# Antibody swaps against a Duganella histidine kinase

The target is a histidine kinase from Duganella, possibly a single domain of it: MQTSYSSKRVLIVDDNAQAADVASELLDLCGYQTAVAYGGQQGLQAAASFAPDVILLDLGMPGMDGFQLAAALRARPDFRDVALVAFSAWGDNFTRQRTRAAGFDQHLTKPASLDEIVDTIAAACHA

The starting antibody Fv, numbered sequentially along each chain: VH: DVKLVESGGGLVKPGGSLKLSCAASGFTFTDSSMSWVRQTPEKRLEWVAIILYNTSLKYYSDSVKGRFTISRDNAKNTLYLQMSSLKSEDTAMYYCTRDTREPGSFKKYEYWGQGTSVTVSS VL: DIQMTQSPASLSASVGETVTITCRASGNVYGVLAWYQQKQGKSPQLLVYNANTLADGVPSRFSGSGSGTQYSLKINSLQPEDFGSYYCQHQHFPPRTFGGGTKLEIK

Structure prediction before any mutation:
């Protein structure tokens, strides 16, 4: 049975609270259910309570960064199937290889239009 | 119980102004984006505007952009539509309605008020 | 901006028949599409959201389907209370435009 792509639950993890809140609200406007976390530790806690289908995850966070959060998530069986999308100012081939090796399903370079974000979430989740 | 009550409609001449209100109760208003939708005498439904719950970003249909302003007062649980430069084409029943943010729900525009009538005629 | 083309504009059918109403979007709406029923003198009532999910209390003889730009509402075994007007609306990024409506009349 094919489900609507817009029925997905999206967690945004970004230490920039304004950016996270705007992204969350725009994705909610497009039909996703959304939650936000403003750091890696909070992101790990939010993943457990919100049960996302996909996490849009900033790499360059203080404390627990995006690579460390991804590793923590992939170490847990309950998040094995969660799609991880890296959202980073760095879009070079080296960074993309690092995110691929770290278990991210997609890499999205900042800044990104809403259409690019929606398309990347769809690609990461596979209907 | 979710309740939405529109008011402020009436008869107005072309070029005139009206301010519509929508009193909301039975839900957490500050967690909901709110919209205005209108129904013309020809029974066409037209989306008018939305104001987002957190950032208060606003979007308008092209037919009202520059003439109408959506706003909200979260302390009063009230949505507004300030209408100016009114045209005969703005004659309609105006409804307020909400976007739901409840966990596990993707329903939008589930709750509608009874509407308030706006007639623009010379 | 996405336009919704709804067809047919009017439809006559008998109780017990099955009818289908269609909406075409001018661009992808990612399944974020709703259907409404409106009885004369009443506000629209949500029937279907996210293309194929019935709103609470909607009888199972209603079903929605579609993806991308093509969507349908099917009403199996029409009942007397099903006659009225039907509208589609995409609920993706604004403007959240409606279809032109379908008036369903008893034959």
């Amino acid at each position: 049975m094919q489900t609507s792509y817009s029925s997905k639950r999206v967690l945004i993890v970004d230490d920039n609270a304004q950016a996270a809140d705007v992204a969350s609200e725009l994705l909610d406007l497009c039909g996703y259910q959304t939650a936000v976390a403003y750091g890696g530790q909070q992101g790990l806690q939010a993943a457990a309570s919100f049960a996302p289908d996909v996490i849009l995850l900033d790499l360059g966070m203080p404390g627990m960064d995006g690579f460390q959060l991804a590793a923590a998530l992939r170490a847990r069986p309950d998040f094995r199937d969660v799609a991880l999308v890296a959202f980073s100012a760095w879009g070079d081939n080296f960074t993309r290889q690092r995110t691929r090796a770290a278990g991210f399903d997609q890499h999205l370079t900042k800044p990104a239009s809403l259409d690019e974000i929606v398309d990347t979430i769809a690609a990461a989740c596979h209907a | 119980d979710v309740k939405l009550v529109e008011s402020g409609g009436g008869l107005v001449k072309p070029g005139g102004s009206l301010k519509l209100s929508c009193a909301a109760s039975g839900f957490t208003f500050t967690d909901s984006s709110m919209s205005w939708v209108r129904q013309t005498p020809e029974k066409r439904l037209e989306w008018v505007a939305i104001i987002l719950y957190n950032t208060s970003l606003k979007y308008y249909s092209d037919s009202v952009k520059g003439r109408f302003t959506i706003s909200r007062d979260n302390a009063k649980n009230t949505l507004y539509l300030q209408m100016s430069s009114l045209k005969s084409e703005d004659t309609a029943m105006y409804y307020c309605t909400r976007d739901t943010r409840e966990p596990g729900s993707f329903k939008k525009y589930e709750y509608w008020g009874q509407g308030t009538s706006v007639t623009v005629s010379s | 901006d996405i336009q919704m083309t709804q067809s047919p504009a009017s439809l006559s059918a008998s109780v017990g028949e099955t009818v289908t109403i269609t909406c075409r979007a001018s661009g992808n709406v990612y399944g974020v599409l709703a259907w409404y029923q409106q009885k004369q003198g009443k506000s629209p009532q949500l029937l279907v959201y996210n293309a194929n999910t019935l709103a609470d209390g909607v009888p199972s003889r209603f079903s929605g389907s579609g993806s991308g730009t093509q969507y349908s509402l099917k009403i199996n075994s029409l009942q007397p209370e099903d006659f009225g007007s039907y509208y589609c609306q995409h609920q993706h990024f604004p403007p959240r435009t409606f279809g032109g409506g379908t008036k369903l009349e008893i034959k």

Every structure here, and every gain, loss or tie, is computed rather than measured.

## Heavy L52F/Y59R/F106W

Heavy Leu52 rests against target Glu25 and Leu29, heavy Tyr59 against Leu29, and heavy Phe106 against Ser7 and Gln33. Owing to these swaps, the predicted complex weakens greatly. No reliable pose emerges, so the starting design remains the parent.

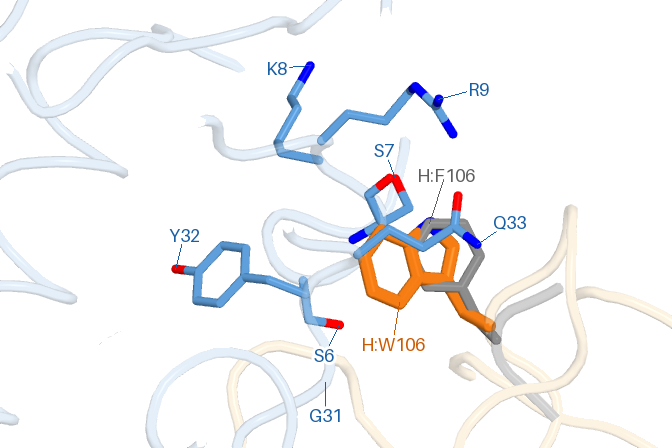
Heavy F106W near target Ser7 and Gln33, with the old side chain gray, the new one orange and target residues blue. The close-ups each come from a single predicted structure, whose polar contacts are dashed; the text follows the consensus of the predictions, so the two can differ.

## Heavy Y53N/G104D, light V32L

Heavy Tyr53 touches target Glu25, heavy Gly104 has a backbone hydrogen bond with Gln33, and light Val32 meets Ser6 and Gly31. Predicted affinity falls far below the parent's. The placement is too uncertain to explain why.

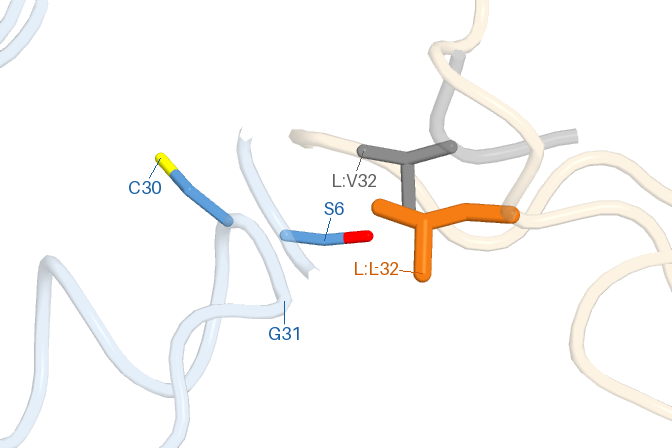
Light V32L near target Ser6, Cys30 and Gly31.

## Heavy S33R/T55W, light P94Y

Heavy Ser33 has no stable contact, heavy Thr55 touches target Val22 and hydrogen-bonds to Glu25, and light Pro94 lies against Leu29. The modelled interaction suffers badly, with no dependable pose. Losing the threonine hydroxyl may contribute.

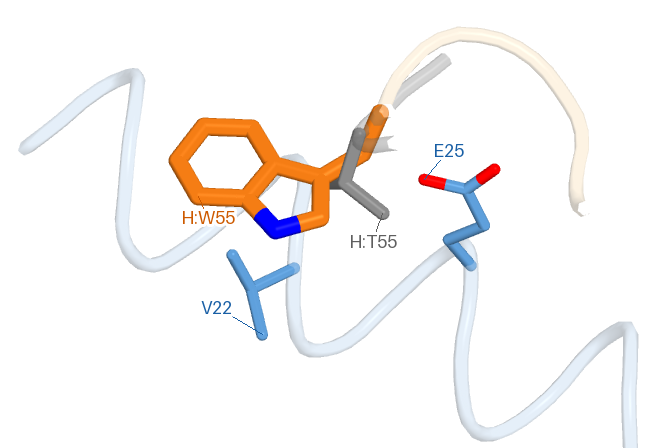
Heavy T55W near target Val22 and Glu25.

## Heavy S33N/S105Y

Heavy Ser33 holds no lasting contact, and heavy Ser105 only grazes target Gln33. I'd call this mutant a heavy loser for predicted binding. It cannot be placed confidently, and the sparse original contacts offer no explanation.

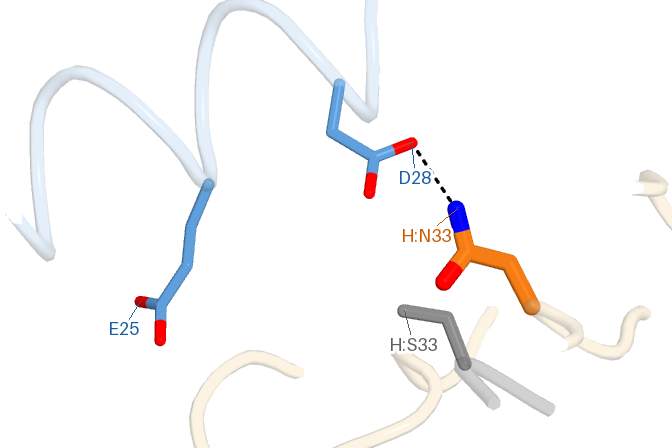
Heavy S33N near target Glu25 and Asp28.

## Heavy L52R/Y59L, light Y30K

Heavy Leu52 and Tyr59 both cover target Leu29, while light Tyr30 has a backbone hydrogen bond with Ser4. Once these swaps are introduced, the antibody is predicted to bind far more weakly. The pose is unresolved, though a charge beside Leu29 could be costly.

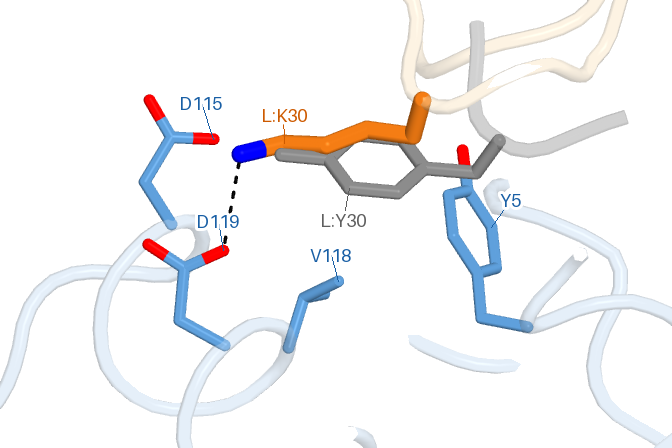
Light Y30K with target Tyr5, Asp115, Val118 and Asp119.

## Light F93K

Light Phe93, in CDR-L3, sits against target Leu29, Cys30 and Leu114. Owing to F93K, the predicted complex strengthens, and this mutant becomes the parent.

Light Lys93 lies along target Leu114, Asp115 and Val118 and forms salt bridges with Asp115 and Asp119. Lysine probably suits this helix because its carbon chain covers the hydrophobic residues while its charged tip reaches the acids. The pose shifts: heavy Leu57 and Tyr59 gain target Leu26, Tyr59 also reaches Leu114, and light Tyr30 loses its bond with Ser4.

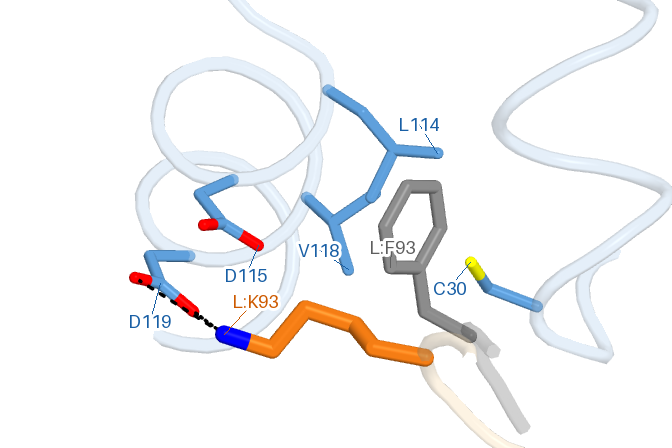
Light F93K with target Leu114, Asp115, Val118 and Asp119.

## Heavy L57Y/R101Y, light Y30F

Heavy Leu57 touches target Leu26, heavy Arg101 forms a salt bridge with Asp28, and light Tyr30 now meets Ala122 and His126. Predicted affinity drops far below the parent's. In a shifted pose, neither new tyrosine holds a contact and light Phe30 keeps only target Ala122. The loss is probably shared among the swaps.

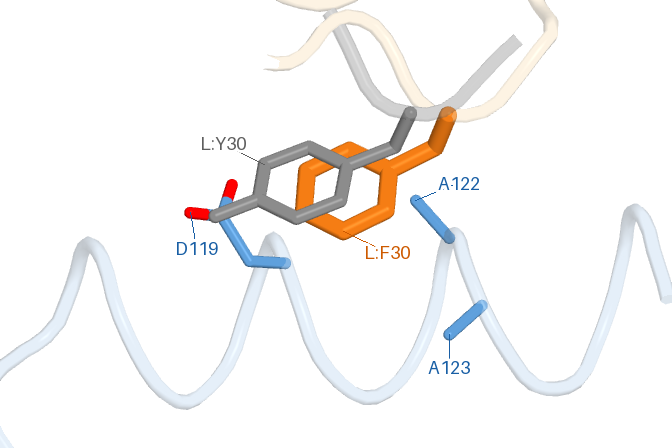
Light Y30F near target Asp119, Ala122 and Ala123.

## Light V32K/H92Y

Light Val32 touches target Ser6 and Gly31, and light His92 hydrogen-bonds to the Cys30 backbone. The modelled interaction benefits, and both swaps carry forward.

Light Tyr92 spans target Cys30 and Val118 and hydrogen-bonds to target Tyr32, while light Lys32 stays against Gly31. Light Arg96 gains packing against target Leu29, although heavy Arg101 loses its salt bridge. The larger ring plausibly covers more hydrophobic surface, but neither swap is tested alone.

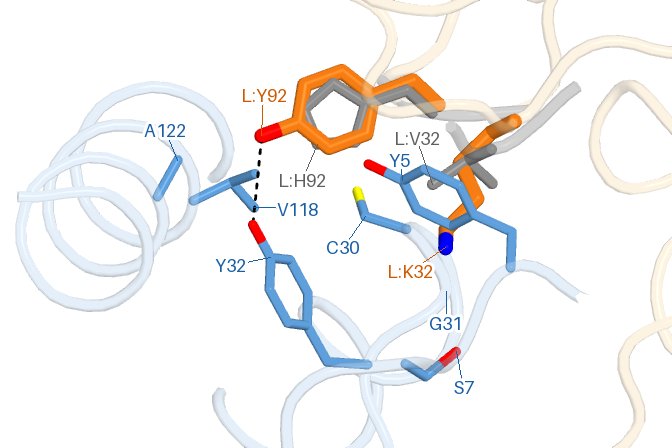
Light H92Y and V32K near target Cys30, Gly31, Tyr32 and Val118.

## Heavy Y59D, light Y30R/N52V

Heavy Tyr59 covers target Leu26 and Leu114, light Tyr30 meets Ala122 and His126, and light Asn52 brushes Tyr5. I'd call this a loser by a wide margin for predicted binding.

Light Arg30 forms salt bridges with target Asp115 and Asp119, but heavy Asp59 and light Val52 hold nothing. The pose moves, and heavy Tyr53 and Asn54 lose their bonds with target Glu25. The new salt bridges apparently cannot repay those losses.

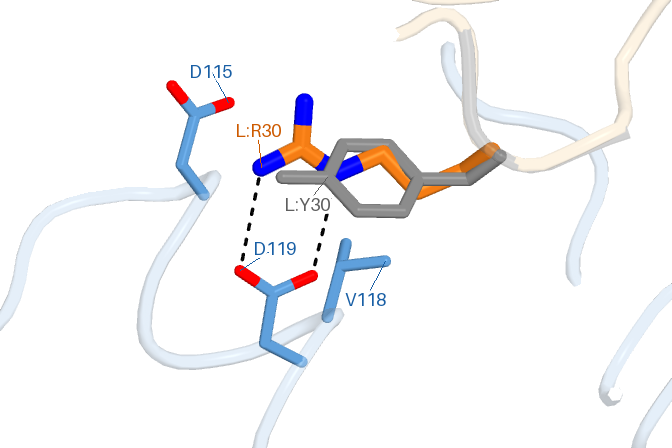
Light Y30R with target Asp115, Val118 and Asp119.

## Heavy Y53P, light L54D

Heavy Tyr53 has a backbone hydrogen bond with target Glu25, and light Leu54 has no stable contact. Once both are swapped, the antibody is expected to bind much more weakly. No trustworthy pose results. Proline lacks a backbone NH and may disrupt the CDR-H2 grip on Glu25.

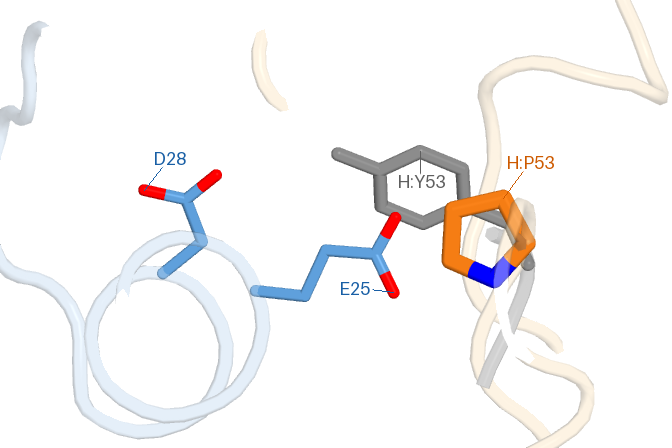
Heavy Y53P near target Glu25 and Asp28.

## Heavy S33W/S105T/F106D

Heavy Ser33 skims target Glu25, heavy Ser105 has no lasting contact, and heavy Phe106 touches Ser7. Owing to these swaps, the predicted complex strengthens, and all three enter the parent.

Heavy Trp33 hydrogen-bonds to target Glu25 and lies across Glu25, Asp28 and Leu29, while heavy Arg101 regains its Asp28 salt bridge. Heavy Thr105 and Asp106 make no stable contacts. An indole offers both a broad face and a hydrogen-bond donor, which may explain the gain, though no mutant isolates it.

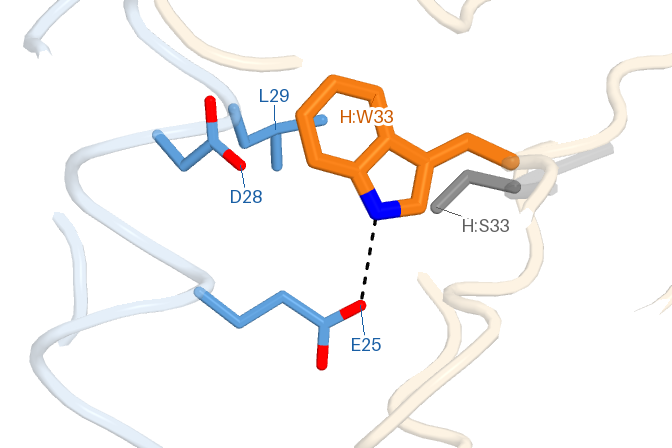
Heavy S33W with target Glu25, Asp28 and Leu29.

## Heavy Y53R, light Q91L

Heavy Tyr53 holds target Glu25 through a backbone bond, and light Gln91 grazes Leu29. Predicted affinity stays about level, and the parent is kept. Heavy Arg53 retains the bond and adds packing, while light Leu91 remains marginal. The pose shifts and heavy Thr55 loses target Val22 and its Glu25 bonds, perhaps cancelling any gain.

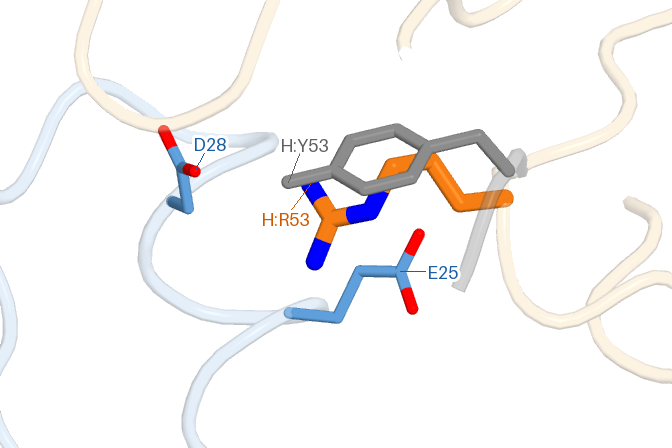
Heavy Y53R near target Glu25 and Asp28.

## Heavy N54H, light K93Y

Heavy Asn54 has a backbone bond with target Glu25, and light Lys93 bridges Asp115 and Asp119 amid Cys30, Leu114 and Val118. The modelled interaction suffers. Heavy His54 keeps the bond and adds target Asp21, but light Tyr93 touches only Val118. The missing salt bridges and packing are the likely cost.

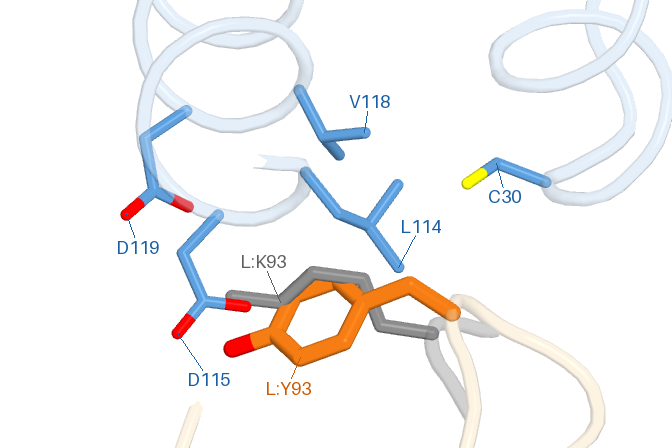
Light K93Y with target Leu114, Asp115, Val118 and Asp119.

## Light K32V/Y92H/K93L

Light Lys32 touches target Ser6 and Gly31, light Tyr92 covers Cys30 and Val118, and light Lys93 pairs with both aspartates. I'd call this mutant a major loser for predicted binding.

Light Val32 hardly makes contact, and light His92 returns to the target Cys30 backbone. Light Leu93 keeps the hydrophobic contacts but cannot form salt bridges. Packing alone seems insufficient there, although the two reversions also undo an earlier gain.

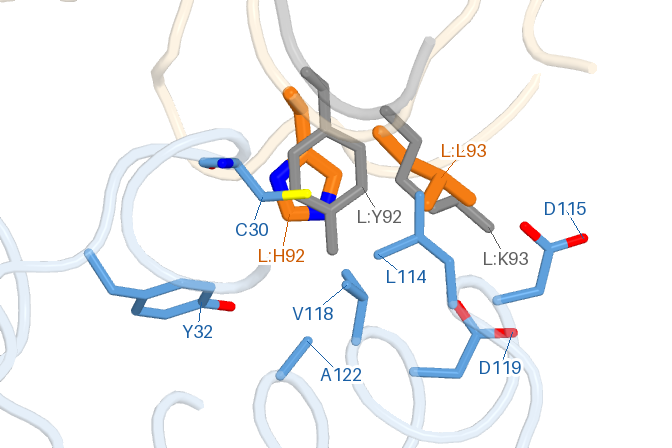
Light K93L and Y92H with target Cys30, Asp115, Val118 and Asp119.

## Heavy Y53F, light K93T/P94Y

Heavy Tyr53 bonds with target Glu25, light Lys93 with Asp115 and Asp119, and light Pro94 rests on Leu29 and Leu114. Once these swaps are introduced, predicted binding becomes far weaker. The pose is uncertain, but threonine lacks lysine's reach and charge, and tyrosine may crowd the two leucines.

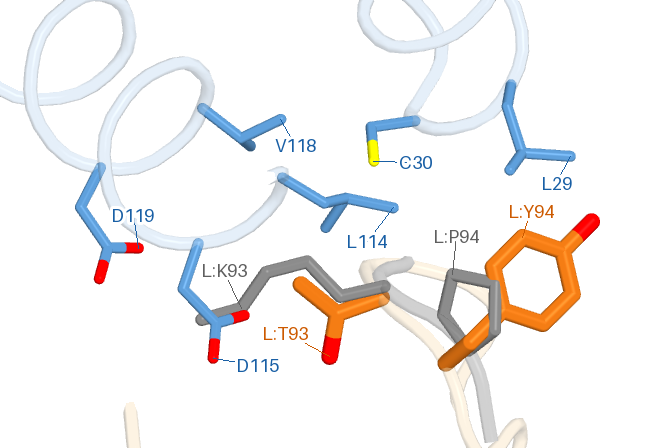
Light K93T and P94Y with target Leu29, Leu114, Asp115 and Asp119.

## Heavy Y53R

Heavy Tyr53 contributes its backbone bond with target Glu25. With this swap alone, the predicted complex holds about as before, and the parent stays. Heavy Arg53 adds salt bridges with target Glu25 and Asp28, and the light chain gains contacts with Tyr5. However, heavy Thr55 again loses Val22 and its Glu25 bonds, suggesting an even trade.

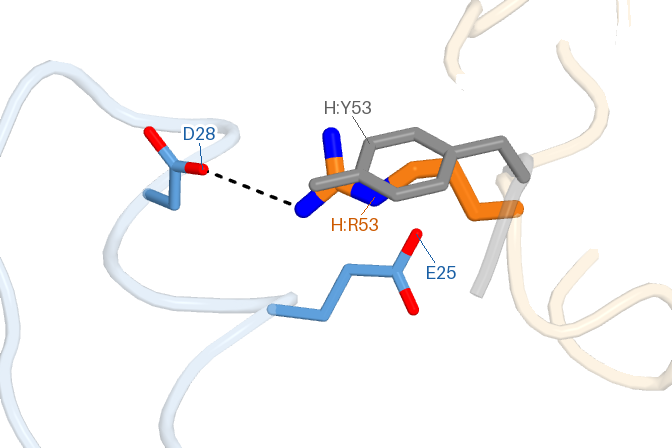
Heavy Y53R with target Glu25 and Asp28.

## Heavy L52V, light Y92I

Heavy Leu52 lies against target Glu25 and Leu29, and light Tyr92 against Cys30 and Val118. Predicted affinity sinks far below the parent's, with no credible pose. Both replacements are shorter and branch near the backbone, so they may fall short of those surfaces.

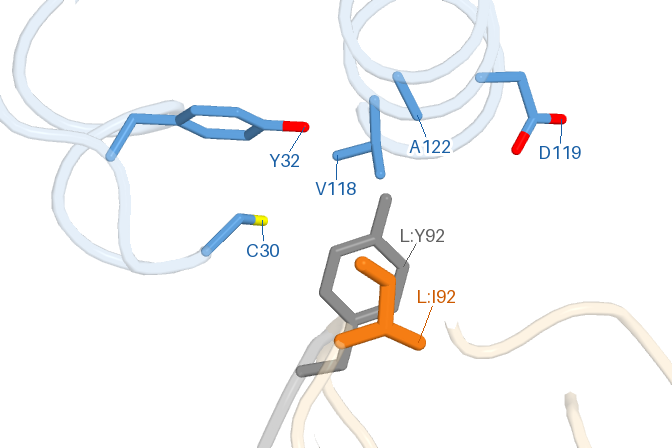
Light Y92I near target Cys30, Tyr32 and Val118.

## The resulting design

The best design carries heavy S33W/S105T/F106D and light V32K/H92Y/F93K. It is predicted to bind far better than the start, with a confidently modelled interface.

Its sequence: VH: DVKLVESGGGLVKPGGSLKLSCAASGFTFTDSWMSWVRQTPEKRLEWVAIILYNTSLKYYSDSVKGRFTISRDNAKNTLYLQMSSLKSEDTAMYYCTRDTREPGTDKKYEYWGQGTSVTVSS VL: DIQMTQSPASLSASVGETVTITCRASGNVYGKLAWYQQKQGKSPQLLVYNANTLADGVPSRFSGSGSGTQYSLKINSLQPEDFGSYYCQHQYKPPRTFGGGTKLEIK

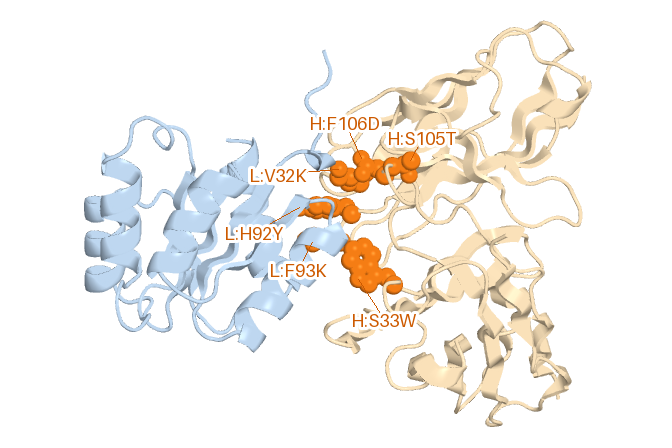
The whole complex, with the target pale blue, the binder pale orange and side chains that differ from the start as orange spheres.

## What this target wants

The predictions favor covering two helical patches that mix acids with hydrophobic residues. At target Leu114, Asp115, Val118 and Asp119, they favor a long, positive side chain. Light Lys93 is the only gain traced to a single swap, and every mutant replacing it fares worse. Beside it, they favor aromatic light Tyr92 over target Cys30 and Val118, and compact light Pro94 against Leu29 and Leu114.

Along target Glu25 to Leu29, they favor heavy Trp33 and Leu52 for packing, heavy Tyr53, Asn54 and Thr55 for hydrogen bonds with Glu25, and heavy Arg101 opposite Asp28. Heavy Tyr59 covers target Leu26 and Leu114, and light Tyr30 reaches Ala122 and His126.

The predictions discourage charges at heavy 52 or 59, proline at heavy 53, and bulky rings at heavy 55 or light 94, though all these warnings come from combined swaps. Extra salt bridges bring no predicted gain in the mutants that give up existing hydrogen bonds with target Glu25.